User: What surface of the target does this binder cover? The target is a type II toxin-antitoxin system antitoxin of the MqsA family, from Pseudomonadota, possibly just one domain.

Target sequence: TRLGDAITEFNTQVNSTLVDPKYIAKVRKKLMLDQREAAEIVGGGVNAFSRYETGKTNPPLALVKLFKILDRHPDLLAEVRAA

Starting 87-residue minibinder: MPKRKPRDPLEGMTPEELARDFQNFQHAFLLFIAIILEEMKDAGKKGRKEIKKRLRRLMKRFRKRAKAYEKALPKLLKKAKKKKKKQ

A model of the two together, with the target as the first chain:
């Protein structure tokens, strides 16, 4: 299961990285998305970002990676939304 | 045999199994999006056009499956809550 192996390896590589809930909120607001809009793009249900941003649930590590890219290149959000 | 409805591929999962399966699916999808966006960042005009086609196909698949998860998950959570209250 090459996909399963890749997911496991990715999670291992980022297990040493702490995720700040305030960073998630900062990037979402920078992208001009409310919590429902963000959840529509990346999945997780309408309350996912409320849980991520209050620290009740850790976001998927791939979400943090994606948000770091969109933080540096906000124009790429339009490509994801238009696709 | 008489005609049968196609089964929901997520049917029969416990709420816990469904949540774990969704997390794994979401992780893989978001990783592939991140990879595609990195390629788009580095590409010239013409390369970017081909990368946009790949992104469109990936997003179409994601939206279809995410809708299936969203439909199935509340239904299973209701069943789990009913079982807990009966106990």

Model: Two binder helices cover a largely hydrophobic face, running from the target's Phe10 and Gly43–Gly44 loop, across Pro60 to Leu66, to Glu79, Val80 and Ala83 at the C-terminus. All structures and outcomes here are computed, and none is measured in a lab.

User: What does Gln26Phe/Ile33Val do in the first round?

Model: It is predicted to weaken binding greatly. In the binder's first helix, Gln26 hydrogen-bonds to the backbone of target Val42 and Gly43, and Ile33 rests on target Leu66. Phenylalanine cannot make those bonds and valine is shorter, but the variant has no reliable pose, so these explanations are inferences.

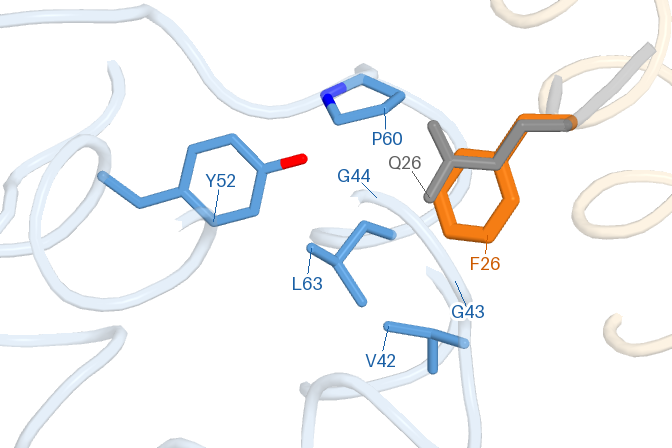
Gln26Phe overlaid on the earlier pose near target Val42 and Gly43, with the old side chain gray, the new one orange and target residues blue. Here and below, any dashes link polar atoms that lie close in one sampled model; some don't hold up in repeat predictions, and the text doesn't count them.

User: And Gln26Ser/Leu55Tyr?

Model: The predicted effect is strongly negative, with placement uncertain. Serine may be too short to reach the backbone that Gln26 binds. In the second helix, Leu55 sits against target Glu79 and Ala83, where tyrosine could be too bulky.

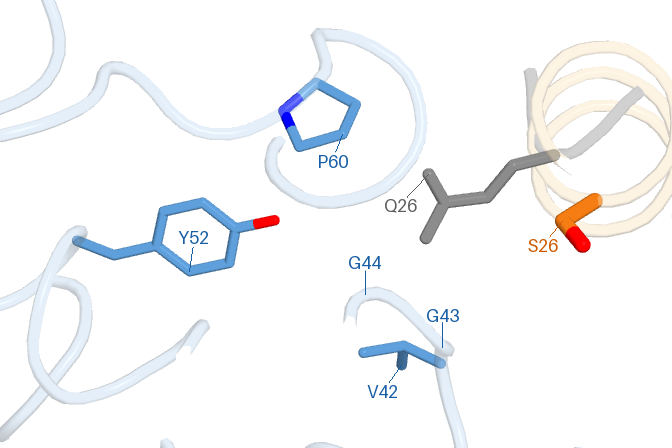
Gln26Ser near target Val42, Gly43 and Gly44.

User: How about Lys52Tyr/Phe62Ile?

Model: That is computed to be very unfavorable, and no clear pose emerges. Tyrosine cannot replace Lys52's salt bridge to target Glu79, while isoleucine lacks the flat ring that Phe62 lays over target Val42 and Gly43. Either loss could matter.

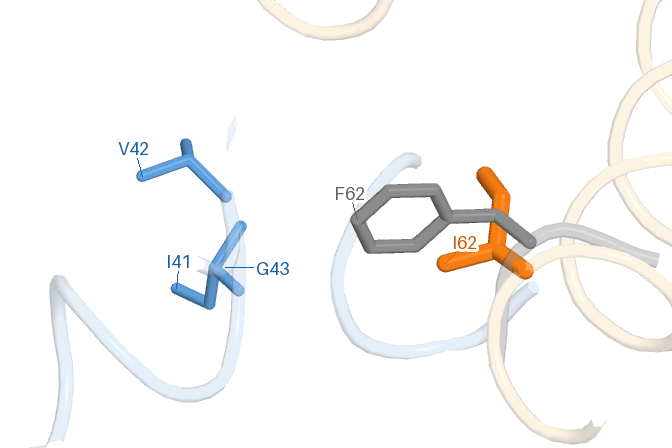
Phe62Ile overlaid on the earlier pose near target Ile41, Val42 and Gly43.

User: What comes of Ala34Lys/Met59Arg?

Model: Expect it to hurt badly. Ala34 only grazes target Leu66 and Ile69, and Met59 lies against target Val80 and Ala83. Both mutations bring long, charged side chains to nonpolar surfaces, a plausible cost, though their positions are unresolved.

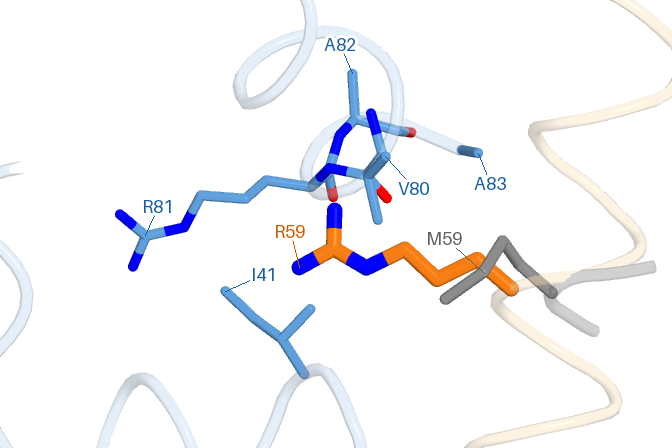
Met59Arg overlaid on the earlier pose near target Val80 and Ala83.

User: And Asn24Ala/Ile33Ala?

Model: This pair is predicted to weaken binding. Asn24 has no consistent target contact, so suspicion falls on trimming Ile33, which covers target Leu66. Without a dependable pose or a single mutation, that remains a guess.

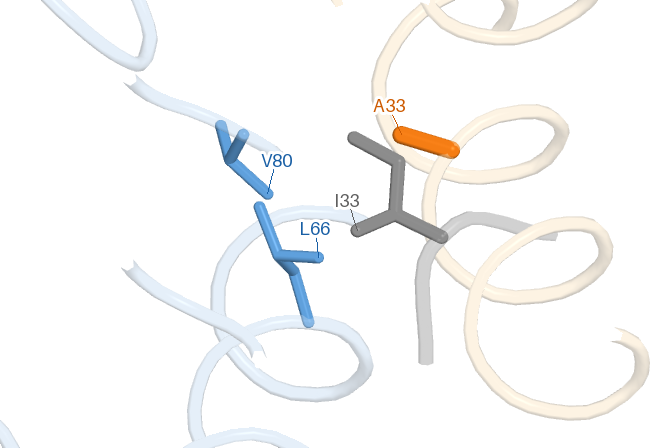
Ile33Ala near target Leu66 and Val80.

User: What about Arg48Lys/Leu55Ile?

Model: The computed result is highly unfavorable, with the docking unsettled. Arg48 merely brushes target Leu76 and Glu79, and lysine keeps its charge. Isoleucine branches closer to the backbone than leucine, so it may fit less well against target Glu79 and Ala83.

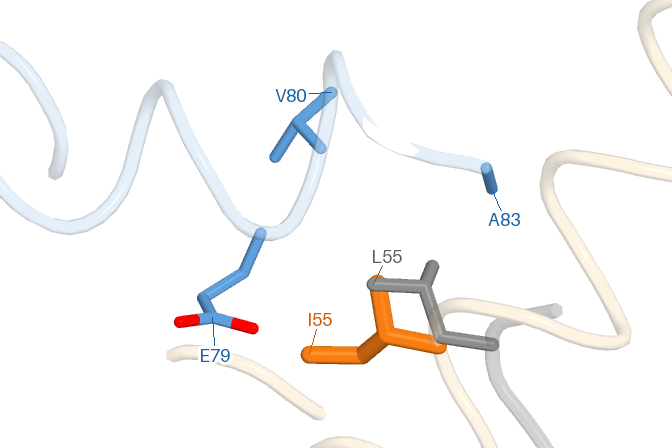
Leu55Ile near target Glu79, Val80 and Ala83.

User: How does Leu31Glu/Lys52Arg fare?

Model: Its predicted effect is negative. Leu31 skims target Ala62, and glutamate puts a charge at that nonpolar edge. Arginine could in principle keep the salt bridge to target Glu79, but the pose is too uncertain to tell.

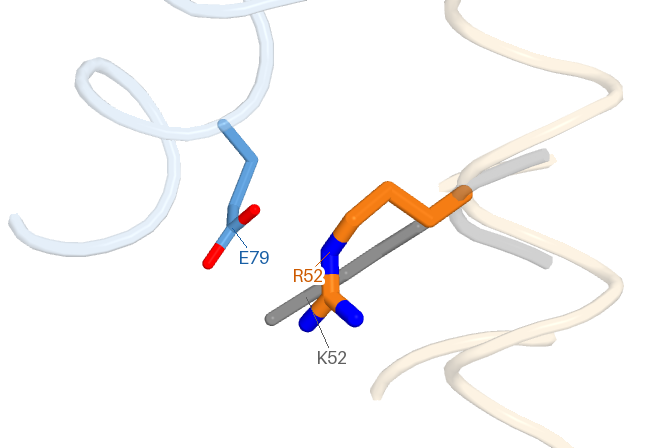
Lys52Arg overlaid on the earlier pose near target Glu79.

User: And Phe22Met/Leu37Phe?

Model: Binding is predicted to weaken sharply. Phe22 covers target Gly43 and Gly44, whose exposed backbone suits a flat ring, and Leu37 nestles against target Leu76 and Val80. The mutations stay hydrophobic, so shape may be the issue, though no trustworthy pose shows it.

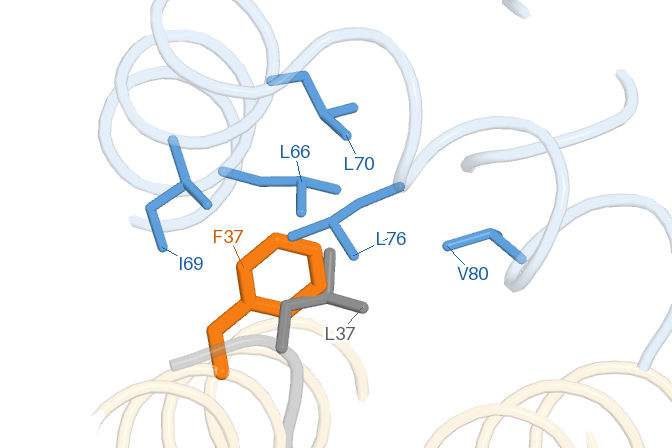
Leu37Phe overlaid on the earlier pose near target Leu66, Leu76 and Val80.

User: What does His27Val/Glu38Asn do?

Model: It is expected to hurt. His27 touches target Phe10, Pro60, Leu61 and Ala62, while Glu38 leans on target Ile69. Both replacements are shorter and may fall out of reach, but the binder's placement is doubtful.

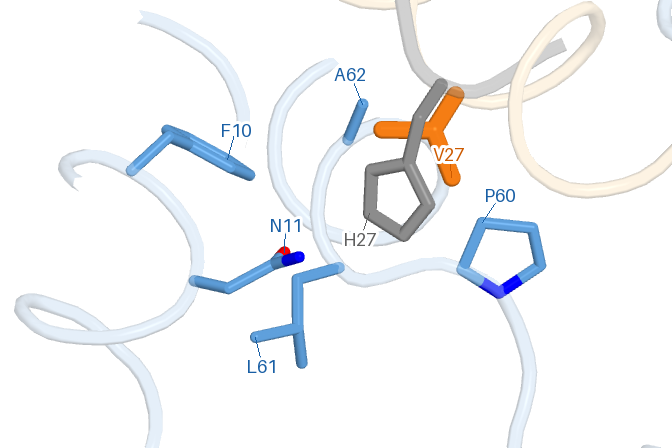
His27Val overlaid on the earlier pose near target Phe10, Pro60, Leu61 and Ala62.

User: And His27Ser/Ala34Leu?

Model: The pair is computed to be strongly unfavorable, without a settled pose. Serine probably leaves much of His27's space beside target Pro60 empty, while leucine may crowd target Leu66 and Ile69.

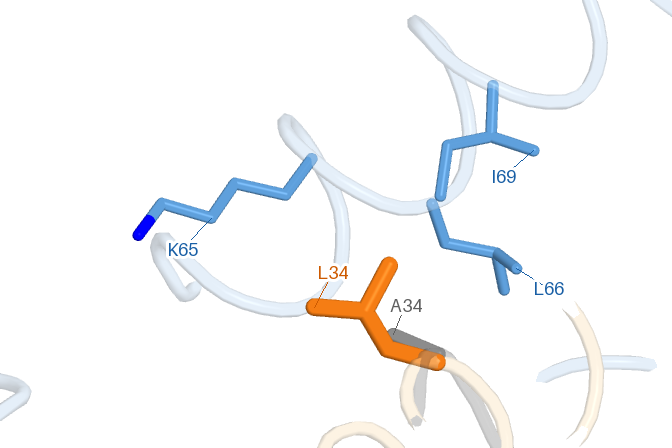
Ala34Leu near target Lys65, Leu66 and Ile69.

User: What happens with Leu30Ala/Arg48Lys?

Model: The predicted effect is about neutral, although the binder docks differently. Leu30 lies on target Val42, Ala62 and Leu63, whereas Ala30 meets Leu61 and Lys65. Lys48 loses arginine's faint contact. Since the pose shifts, this does not show that Leu30 is dispensable in the original arrangement. The starting sequence remains the working design.

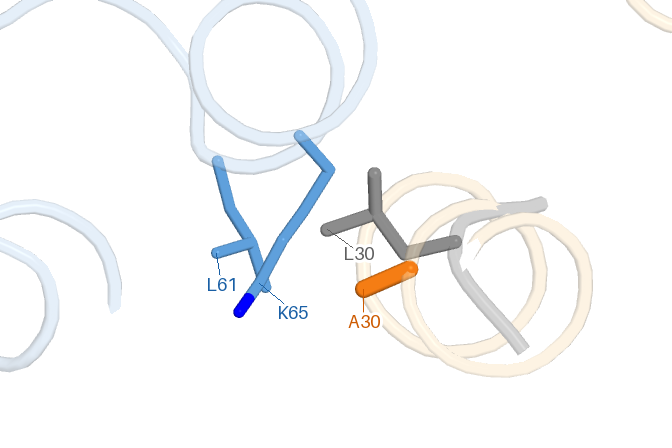
Leu30Ala near target Leu61 and Lys65, with the old binder overlaid on the new pose.

User: How about Phe62Arg/Arg63Ala?

Model: That is expected to hurt. It removes both the ring over target Val42 and Gly43 and Arg63's hydrogen bond to the backbone of target Ala83. Where the new side chains end up is unclear.

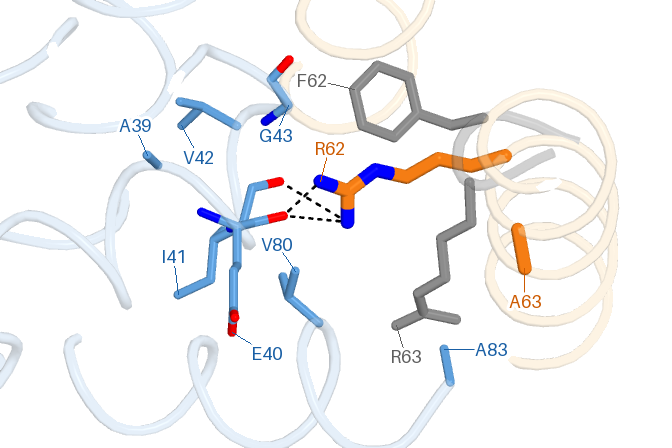
Phe62Arg/Arg63Ala near target Val42, Gly43, Val80 and Ala83.

User: And His27Ser/Met59Lys?

Model: The prediction is for much weaker binding, with no well-defined pose. Serine again shortens position 27, and lysine, though similar to methionine in length, brings a charge to target Val80 and Ala83.

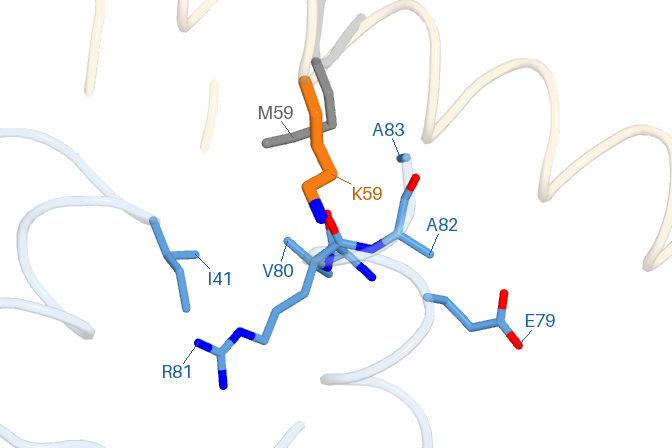
Met59Lys overlaid on the earlier pose near target Val80 and Ala83.

User: What of Phe22Leu/Arg63Val?

Model: Its predicted effect is heavily negative. Leucine offers no ring to the target's glycines, and valine's side chain cannot hydrogen-bond to target Ala83. The variant cannot be placed reliably, and neither mutation can be singled out.

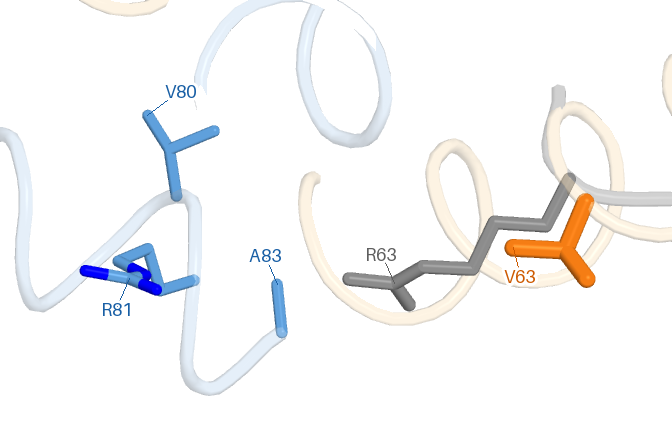
Arg63Val overlaid on the earlier pose near target Val80, Arg81 and Ala83.

User: And Leu31Asn/Met59Tyr?

Model: This is computed to be very unfavorable, and the pose is uncertain. Asparagine makes the edge near target Ala62 polar, and tyrosine puts a rigid ring beside target Val80. With the arginine and lysine variants, this suggests that position 59 prefers a flexible, nonpolar side chain, though each came with another mutation.

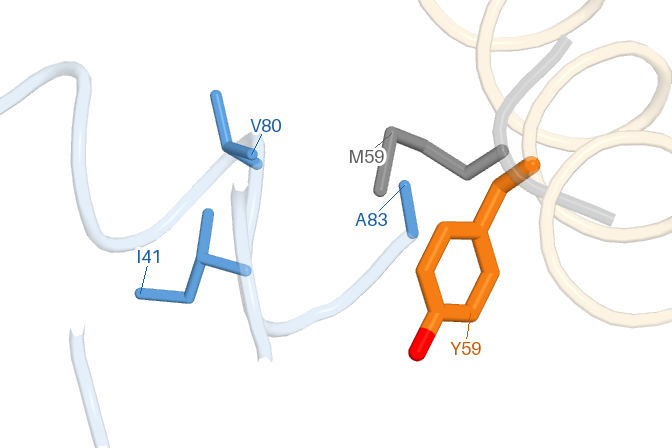
Met59Tyr overlaid on the earlier pose near target Ile41, Val80 and Ala83.

User: What does Phe29Tyr/Glu70Gln do?

Model: It is predicted to strengthen binding greatly, and becomes the working design. Position 29 has no consistent target contact before or after. Glu70 has none either, but Gln70 settles against target Gly44, and binder Ala66 now meets Gly43. Meanwhile, Phe22 loses its close contact with Gly44, and Gln26 its hydrogen bond to Gly43. A neutral amide may sit beside backbone carbonyls more comfortably than a carboxylate, but neither mutation is isolated, and the contacts only partly explain so large a gain.

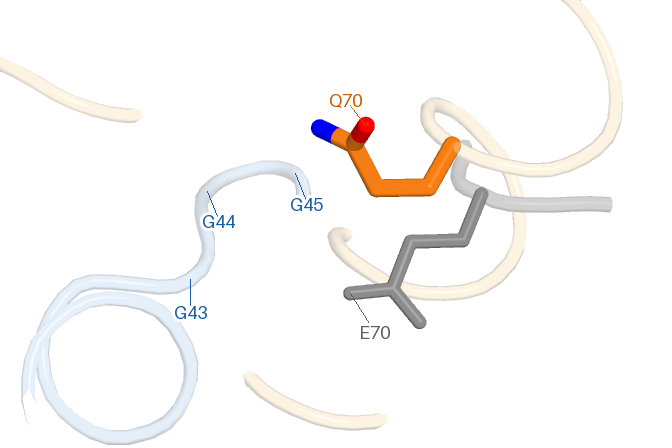
Glu70Gln near target Gly43, Gly44 and Gly45.

User: On that design, what about Phe22Leu/Glu38Ile?

Model: It is expected to hurt considerably. Phe22's now light touch on target Gly43 and Gly44 disappears with leucine, and Ile38 contacts target Ile69 just as glutamate does. Binder Leu31 gains contact with target Ala62, but Gln70 leaves Gly44. Loosening at the glycine loop may be responsible, and both mutations are dropped.

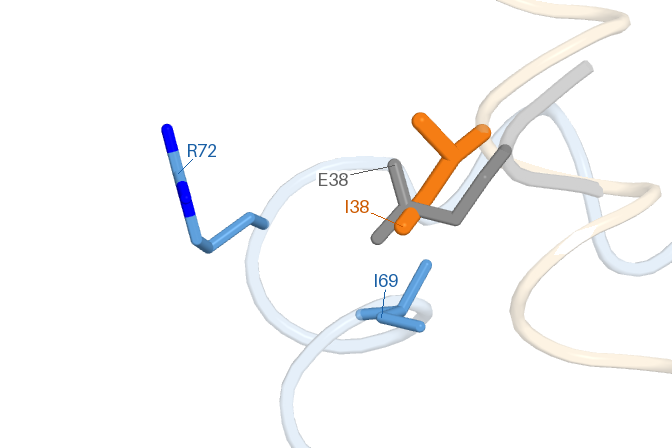
Glu38Ile near target Ile69 and Arg72.

User: And Gln23Tyr/His27Gln?

Model: The predicted effect is positive, and both join the working design. Gln23 has no regular target contact, whereas Tyr23 lies against target Phe10, Val14 and Pro60, a hydrophobic patch suited to a ring. His27, by now resting just on target Ala62, gives way to a glutamine that touches Pro60 and hydrogen-bonds to the backbone of Leu61 and Ala62. Its amide has a reach that serine and valine lack. Binder Ala19 and Arg20 also meet target Ile7 and Phe10, respectively, although Lys84 approaches the like-charged target Arg2. The two mutations' contributions cannot be separated.

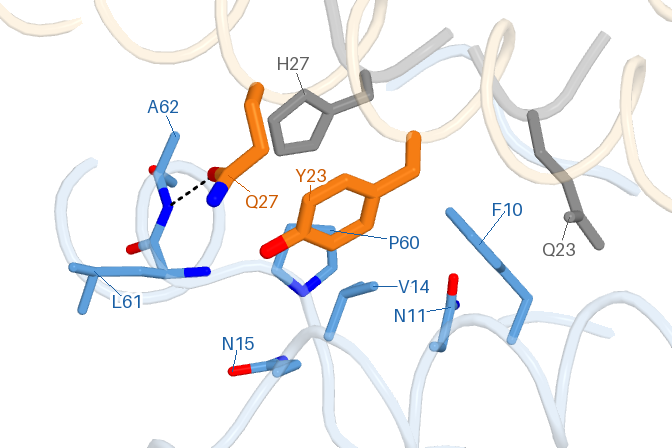
Gln23Tyr/His27Gln near target Phe10, Val14, Pro60, Leu61 and Ala62.

User: Which design is best overall?

Model: The one carrying Gln23Tyr/His27Gln/Phe29Tyr/Glu70Gln. Its interface is modelled with confidence, and it is predicted to bind far better than the start.

Final sequence: MPKRKPRDPLEGMTPEELARDFYNFQQAYLLFIAIILEEMKDAGKKGRKEIKKRLRRLMKRFRKRAKAYQKALPKLLKKAKKKKKKQ

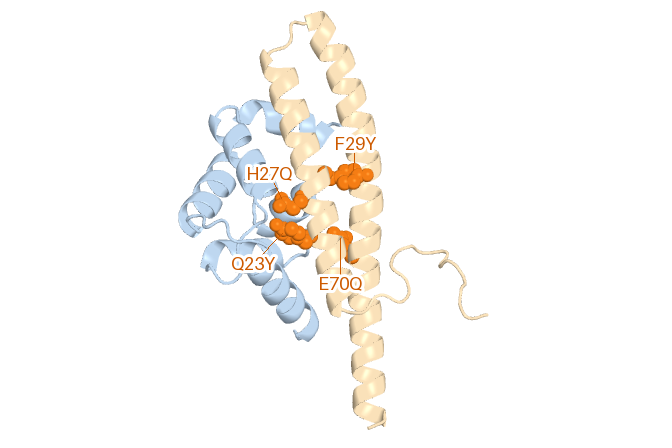
The final complex, with the target pale blue, the binder pale orange and side chains that differ from the start as orange spheres.

User: So what does this target want from a binder?

Model: The predictions favor a hydrophobic center: binder Leu30 on target Val42, Ala62 and Leu63, Leu37 on Leu76 and Val80, and Leu55 and Met59 near Ala83. They favor aromatic rings at binder positions 22 and 62 beside target Gly43, and at 23 on the Phe10 patch. Long, neutral amides suit exposed target backbone, with binder Gln26 at Val42, Gln27 at Leu61 and Ala62, and Gln70 beside Gly44. Around the rim, binder Lys52 pairs with target Glu79, Glu38 pairs with Arg72, and Arg63 bonds to the backbone of Val80 and Ala83.

They disfavor short side chains at binder positions 26, 27 and 33, bulk at 34 and 37, reshaping Leu55, charge or a ring at 59, and losing the rings at 22 and 62. Because the mutations all come in pairs, these preferences are inferred patterns.